# Nanobody edits against a Roseovarius DUF4177 domain-containing protein

The site on this Roseovarius DUF4177 domain-containing protein posed a problem of mixed chemistry. A binder had to accommodate a partly nonpolar strand, an arginine-rich loop, and a helix on which aspartates lay beside leucine and methionine. Every structure and effect reported here was computed, not measured.

Target sequence: MPLYEYKVLPAPTRGRKAPGVKTPEARFALGVEDLLNDMGRAGWEYLRTDILPSEERQGLTSTHTVYRSVAVFRREVVIPGTTQTTATDTAPDTAPLTPRSPDVIETD

Starting nanobody: EVQLVESGGGLVQPGGSLRLSCAASGRTDSIDNMAWFRQAPGQEREFVAGILLLAGITLYADSVRGRFTNSRDNSKNTLYLQMNSLRAEDTAVYYCAATSEYYGYIPRLPSDYNYWGQGTLVTVSS

This is the structural model for those sequences.
Amino acid sequence: MPLYEYKVLPAPTRGRKAPGVKTPEARFALGVEDLLNDMGRAGWEYLRTDILPSEERQGLTSTHTVYRSVAVFRREVVIPGTTQTTATDTAPDTAPLTPRSPDVIETD
Amino acid sequence: EVQLVESGGGLVQPGGSLRLSCAASGRTDSIDNMAWFRQAPGQEREFVAGILLLAGITLYADSVRGRFTNSRDNSKNTLYLQMNSLRAEDTAVYYCAATSEYYGYIPRLPSDYNYWGQGTLVTVSS
Repeated sequence: MPLYEYKVLPAPTRGRKAPGVKTPEARFALGVEDLLNDMGRAGWEYLRTDILPSEERQGLTSTHTVYRSVAVFRREVVIPGTTQTTATDTAPDTAPLTPRSPDVIETD
Repeated sequence: EVQLVESGGGLVQPGGSLRLSCAASGRTDSIDNMAWFRQAPGQEREFVAGILLLAGITLYADSVRGRFTNSRDNSKNTLYLQMNSLRAEDTAVYYCAATSEYYGYIPRLPSDYNYWGQGTLVTVSS
């Protein structure tokens, strides 16, 4: 059974200008599409958009609930130096994990 | 305010490699996107590569995909552009850019970015 990691991002709020895309509605849709494709090129699968409650500070002494729109993505965990097999959890061979260089942020 | 300083430009032969750096200073905790643009003489600035910091994902222009790689160091204050298999058409002044405005996608237009470095010249020539 594969392991997954999740990424949650604030939903897009800005439309993107492009040739032939003139209405606010179409520009907003293009911005959302760009997020999905930008994440997809990096191996992140779009799951859903949600509205979630957030308890946030209001002044010095109180809080209030703000509803935040988010986009939820996932991708399969890739452990460096590990063969992705279901060598079923019965395989005792734990090949040494090789840490990835921390200064590489590239996604495919 | 955010200040960006590029370095690492120079003269290189076709097929060669070069690594650019962009050091960010100031209120860098508010930056949502960073990018590299380039400008050849007589041309407008063109998008090269951009990063959405919250997601750690990078978008590349088609002309550089597979040859250039964005990366950051552990501090997140320095953006790198590793340029491999350089060609004559890669000759340009390269600019680092950043924005504190959240778009949700990786912005591709120079007008989307409000902080800019001074530029560093890359020349690819025999």

Numbering is sequential along each chain, not by antibody convention. All edits were in the nanobody, and each candidate was compared with the parent sequence, the best design up to that point.

## CDR2 and CDR3 across the strand and helix

It would seem that A55D, Y102D, Y103Q and G104W together left predicted affinity far lower. A55 had rested against target L9 and M39, Y102 had hydrogen-bonded to the backbone of target P10, and Y103 had lain along target R14. No reliable complex emerged. Charge on nonpolar surface and bulk replacing glycine were both plausible causes.

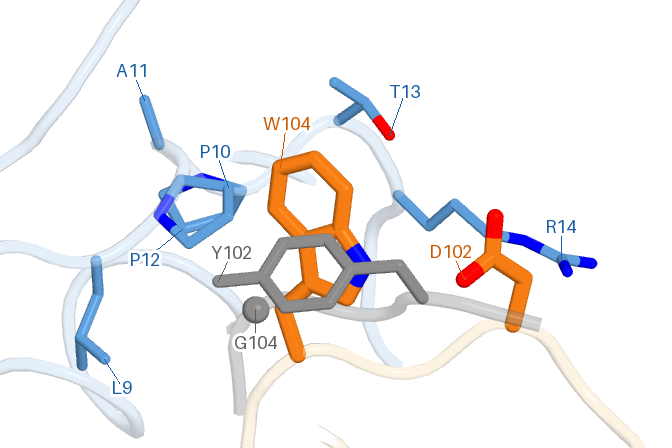
G104W and Y102D near target P10, P12 and R14, with old side chains gray, new ones orange and target residues blue. Here and below, any dashes link polar atoms that lie close in one sampled model; the text counts only contacts that most of the models share.

What I57A and S100T did to modelled binding was leave it about as it was. I57 had covered target D38, M39 and A42, whereas alanine only grazed D38 and A42. Position 100 made no lasting contact either way. The full isoleucine therefore appeared dispensable, but the parent sequence was retained.

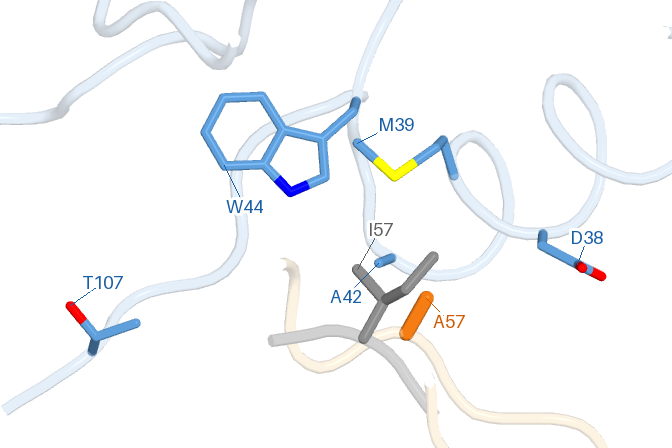
I57A beside target D38, M39 and A42.

With A55V and I57L, binding was expected to be poorer. V55 gained a backbone hydrogen bond to target K7 but lost target M39, and L57 lost target A42. These conservative CDR2 edits may have fitted less closely between strand and helix.

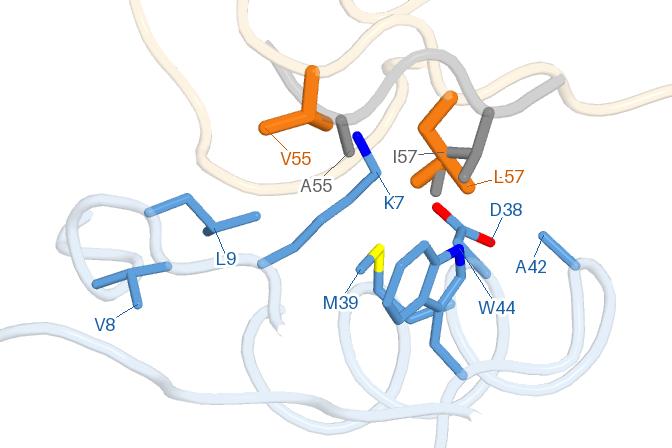
I57L and A55V among target K7, L9, D38, M39 and A42.

L52I with R108E seemed to leave predicted affinity much lower. L52 had only brushed target L9 and L35, but R108 in CDR3 had formed salt bridges with target D34 and D38. The candidate could not be placed reliably, possibly because glutamate repelled those aspartates.

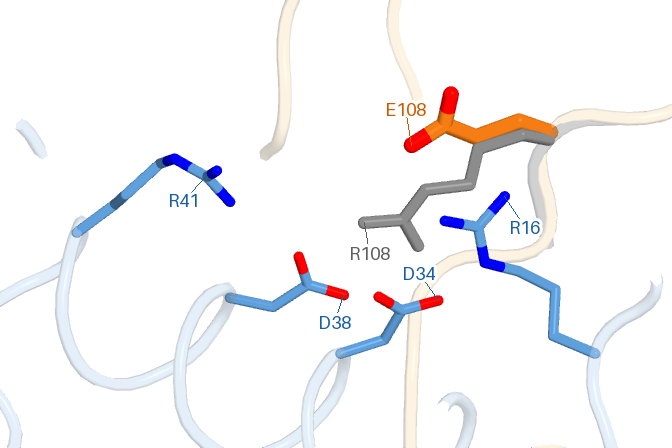
R108E, laid onto the earlier pose, near target R16, D34, D38 and R41.

What I57Y and Y102L did was weaken modelled binding severely. No dependable arrangement remained. Leucine could not reproduce the tyrosine's hydrogen bond to target P10, and a ring at 57 may have crowded the target helix.

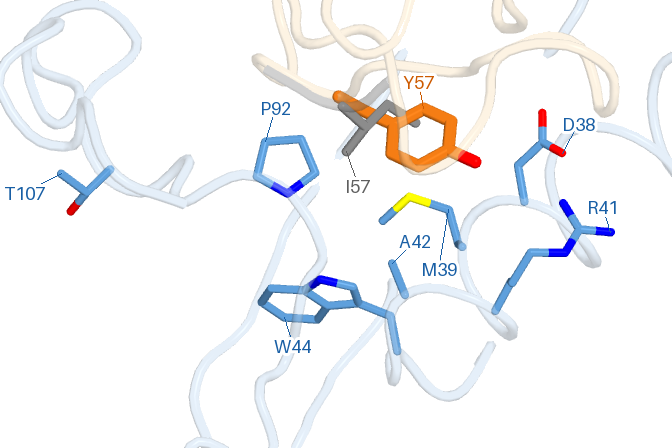
I57Y near target D38, M39, R41 and A42.

Given L54V and R108K, computed binding was poorer. The shorter V54 kept target L9 but lost P10, while K108 bridged only to target D38, giving up D34 and R16. Either loss could have mattered.

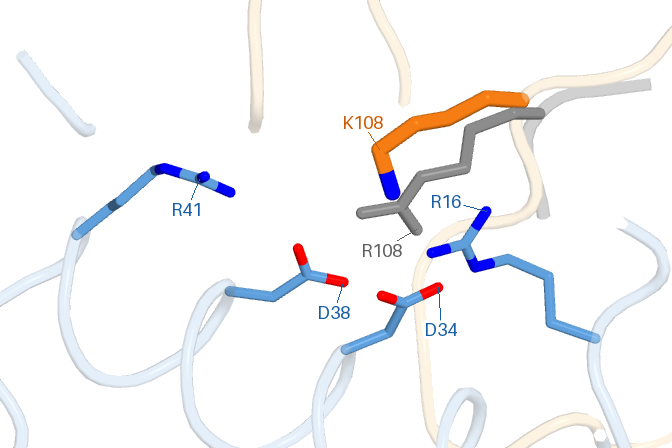
R108K with target R16, D34, D38 and R41.

## The CDR3 loop and the interface rim

Y102E and I106K appeared to leave predicted affinity lower. E102 lost hold of target P10, and K106 leaned on target R16 where I106 had made a backbone hydrogen bond to target D38. The nanobody shifted, and its Y105 traded contacts with target G15, R16 and G31 for a hydrogen bond to D38. None of the candidates so far had replaced the parent sequence.

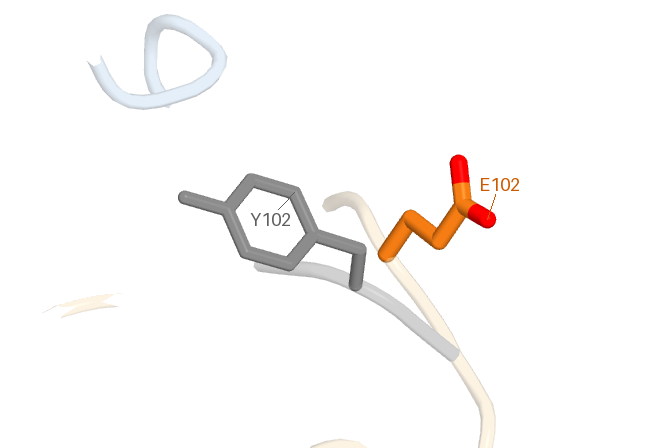
Y102E, with the old binder laid onto the new pose and no target residue close enough to draw.

What L59Y and S111E did to modelled binding was strengthen it. In CDR2, L59 had scarcely reached target D38 and R41, whereas tyrosine lay against both, as suits a broad ring with a polar tip. E111 made no persistent contact, so Y59 was the likelier contributor, though it was not tested alone. Both edits were carried forward, despite a shift that cost binder I106 its hydrogen bond.

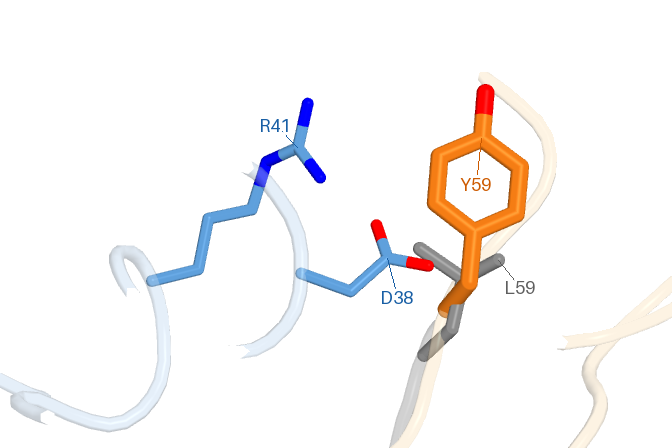
L59Y beside target D38 and R41.

With Y59L, L109P, E111S and N114D, binding was expected to be far poorer, and no trustworthy complex formed. Two edits merely restored starting residues, which implicated the other pair. L109 had skimmed target K17 and N114 had no stable contact, so an indirect effect, such as proline distorting CDR3, was possible.

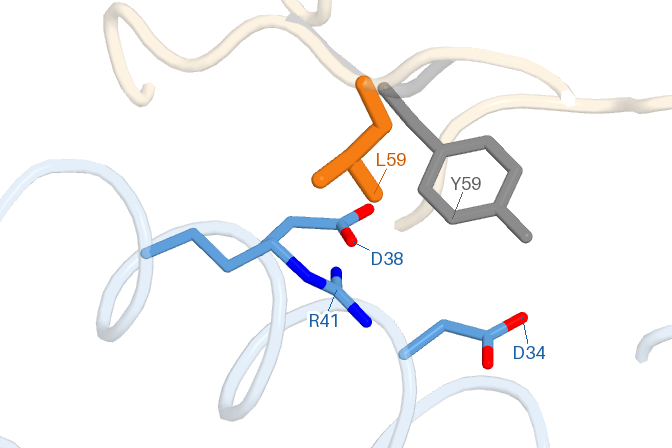
Y59L, laid onto the earlier pose, near target D34, D38 and R41.

It would seem that Y103L, G104L, Y105W and L109I left predicted affinity far lower. Y103 and Y105 had lined the target loop around R14, with Y105 hydrogen-bonding to the backbone of target G15. The binding mode became uncertain, perhaps because the larger residues at 104 and 105 did not fit.

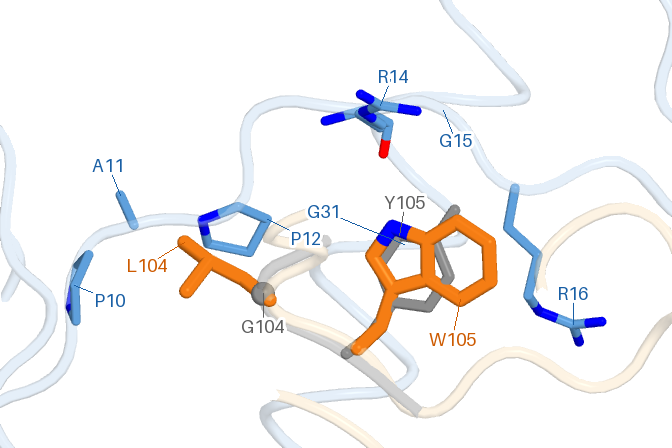
Y105W and G104L, laid onto the earlier pose, near target P12, R14, G15, R16 and G31.

What A55G, E101K, Y105R and L109V did was weaken modelled binding sharply. No credible placement was found. E101 had formed a salt bridge with target R14, and Y105 had touched target R14 and R16, so two new positive charges may have been repelled. Glycine also removed the methyl group that had met target L9 and M39.

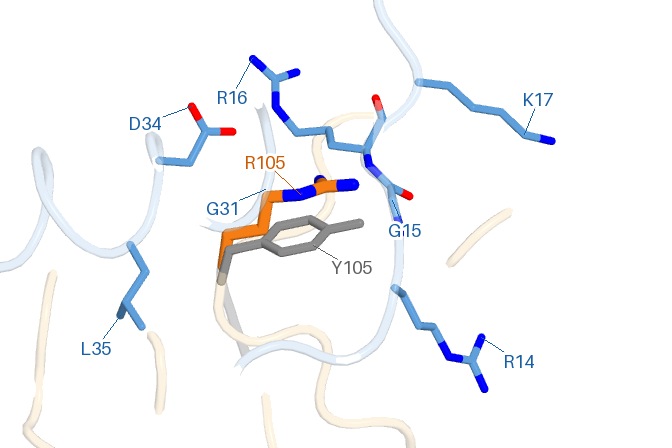
Y105R, laid onto the earlier pose, near target R14, R16, G31 and D34.

Given I57V and I106Y, computed binding was much poorer, with no reliable geometry. I106 had only skirted target D38, and a ring may have been too large there. Since I57A had been tolerated earlier, shortening 57 was the less likely cause. The parent sequence remained the one with Y59 and E111.

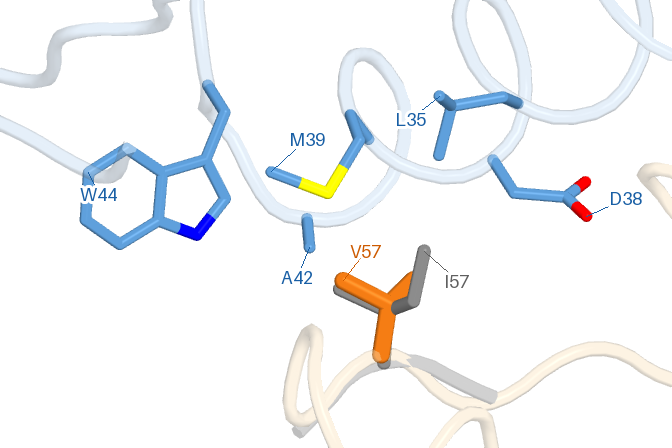
I57V, laid onto the earlier pose, near target L35, D38, M39 and A42.

## The target's basic loop and adjoining helix

L52Y with E101L seemed to leave predicted affinity higher. Y52 settled against target L35, which leucine had hardly reached, and L101 kept contact with target R14 without the salt bridge. As the nanobody moved, its Y102 gained backbone hydrogen bonds to target T13 and R14, and its Y103 paired backbone to backbone with T13. These gains may have outweighed the lost ion pair. Both edits entered the parent sequence.

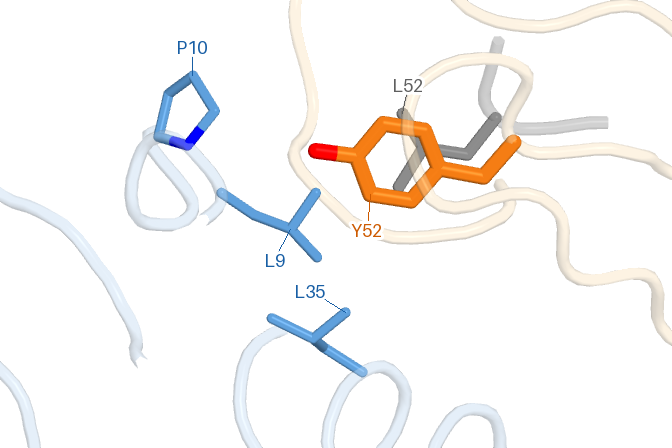
L52Y near target L9, P10 and L35.

What G56D and Y105N did to modelled binding was weaken it. Position 56 only grazed target K7 before and after. Y105 had spanned the target's loop and helix, from R14 and R16 to G31, D34 and L35, but asparagine reached only P12 to R14. The complex shifted, and binder Y102 lost its hydrogen bond to target P10. Loss of the spanning ring was the likelier cause.

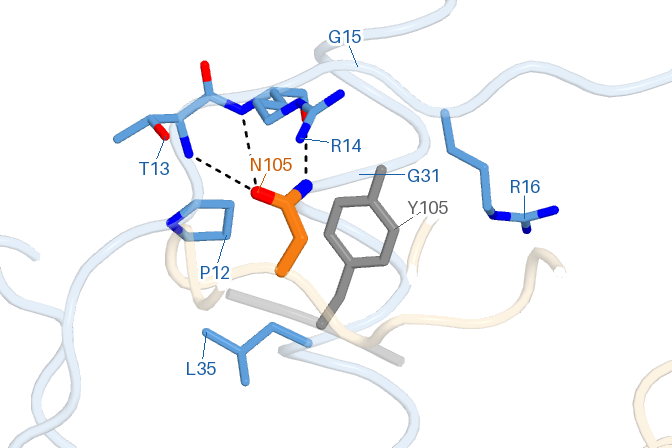
Y105N among target P12, T13, R14, R16, G31 and L35.

With Y52W, A55R, Y105W and I106N, binding was expected to be far poorer, and the nanobody found no convincing position. Tryptophan lacked the hydroxyl of Y105, which had hydrogen-bonded to the target loop's backbone. R55 would have put a long cation beside target K7 and L9, and W52 may have crowded target L35.

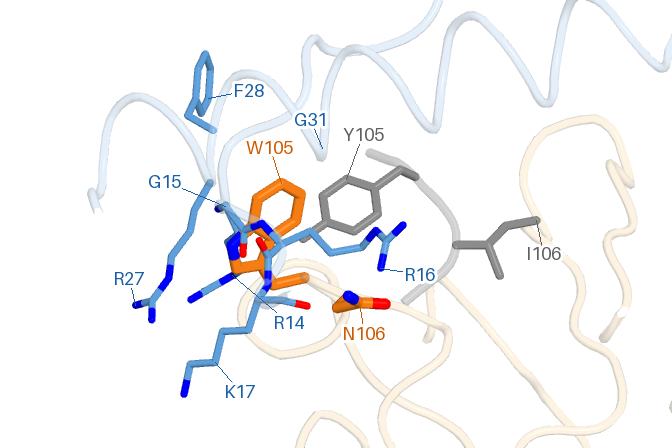
Y105W and I106N, laid onto the earlier pose, near target R14, G15, R16 and G31.

It would seem that G56D, I57V, S100T and R108K left predicted affinity higher, and all four were kept. V57 retained target D38 and M39, while positions 56 and 100 still made little or no contact. In a shifted complex, K108 bridged to target D34 alone and no longer sat near the like-charged target R41. Reduced repulsion may have helped, but R108K had also featured in a poorer candidate, and the contacts did not clearly explain the gain.

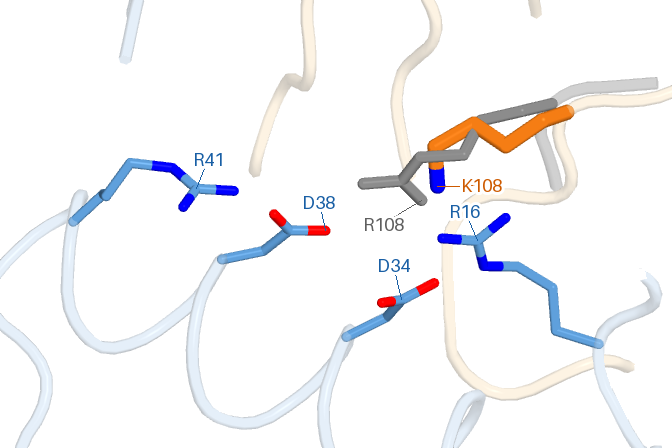
R108K with target R16, D34, D38 and R41.

What I51R and G104D did was weaken modelled binding greatly, leaving no reliable complex. I51 had made no steady contact, so any effect of arginine was probably on the nanobody's own fold. G104 had lain just within reach of target P12 and L35, where there may have been little room for a side chain.

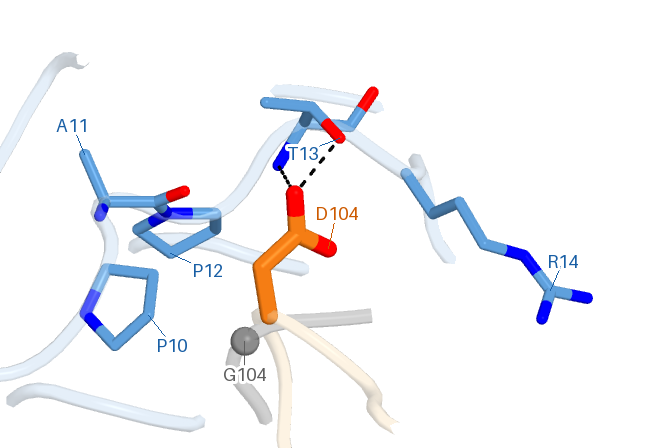
G104D near target P10, A11, P12, T13 and R14.

## The assembled interface

The best design carried L52Y, G56D, I57V, L59Y, S100T, E101L, R108K and S111E. Its interface was modelled with confidence, and it was predicted to bind far better than the starting nanobody.

Final sequence: EVQLVESGGGLVQPGGSLRLSCAASGRTDSIDNMAWFRQAPGQEREFVAGIYLLADVTYYADSVRGRFTNSRDNSKNTLYLQMNSLRAEDTAVYYCAATTLYYGYIPKLPEDYNYWGQGTLVTVSS

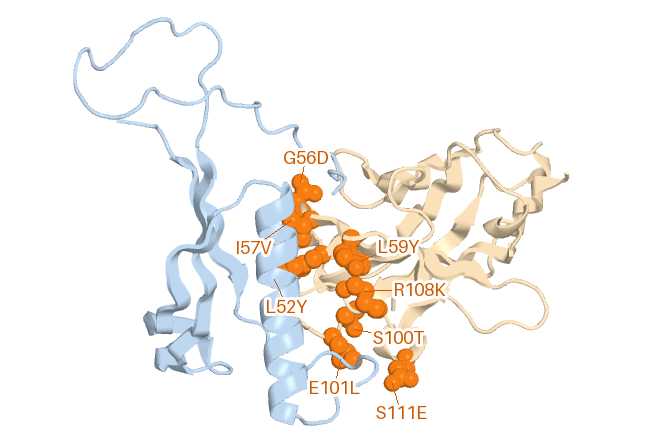
The final complex, with the target pale blue, the binder pale orange and side chains differing from the start as orange spheres.

Although edits were never tested singly, the predictions favored a CDR3 with tyrosines at 102, 103 and 105. These followed the target loop from P10 to R16, largely through hydrogen bonds to its backbone, and Y105 also reached the helix. Position 108 suited a positive residue facing target D34, whereas leucine sufficed at 101 beside target R14.

In CDR2, the predictions favored tyrosine at 52 against target L35 and at 59 against target D38 and R41. Leucine at 54 and alanine at 55 covered the strand around target L9, and a modest aliphatic residue at 57 met target D38 and M39.

Edits to avoid, on this evidence, were those found only in poorer candidates: any replacement tried for the three CDR3 tyrosines, A55 or I106, a side chain at 104, a ring at 57, and a negative charge at 108.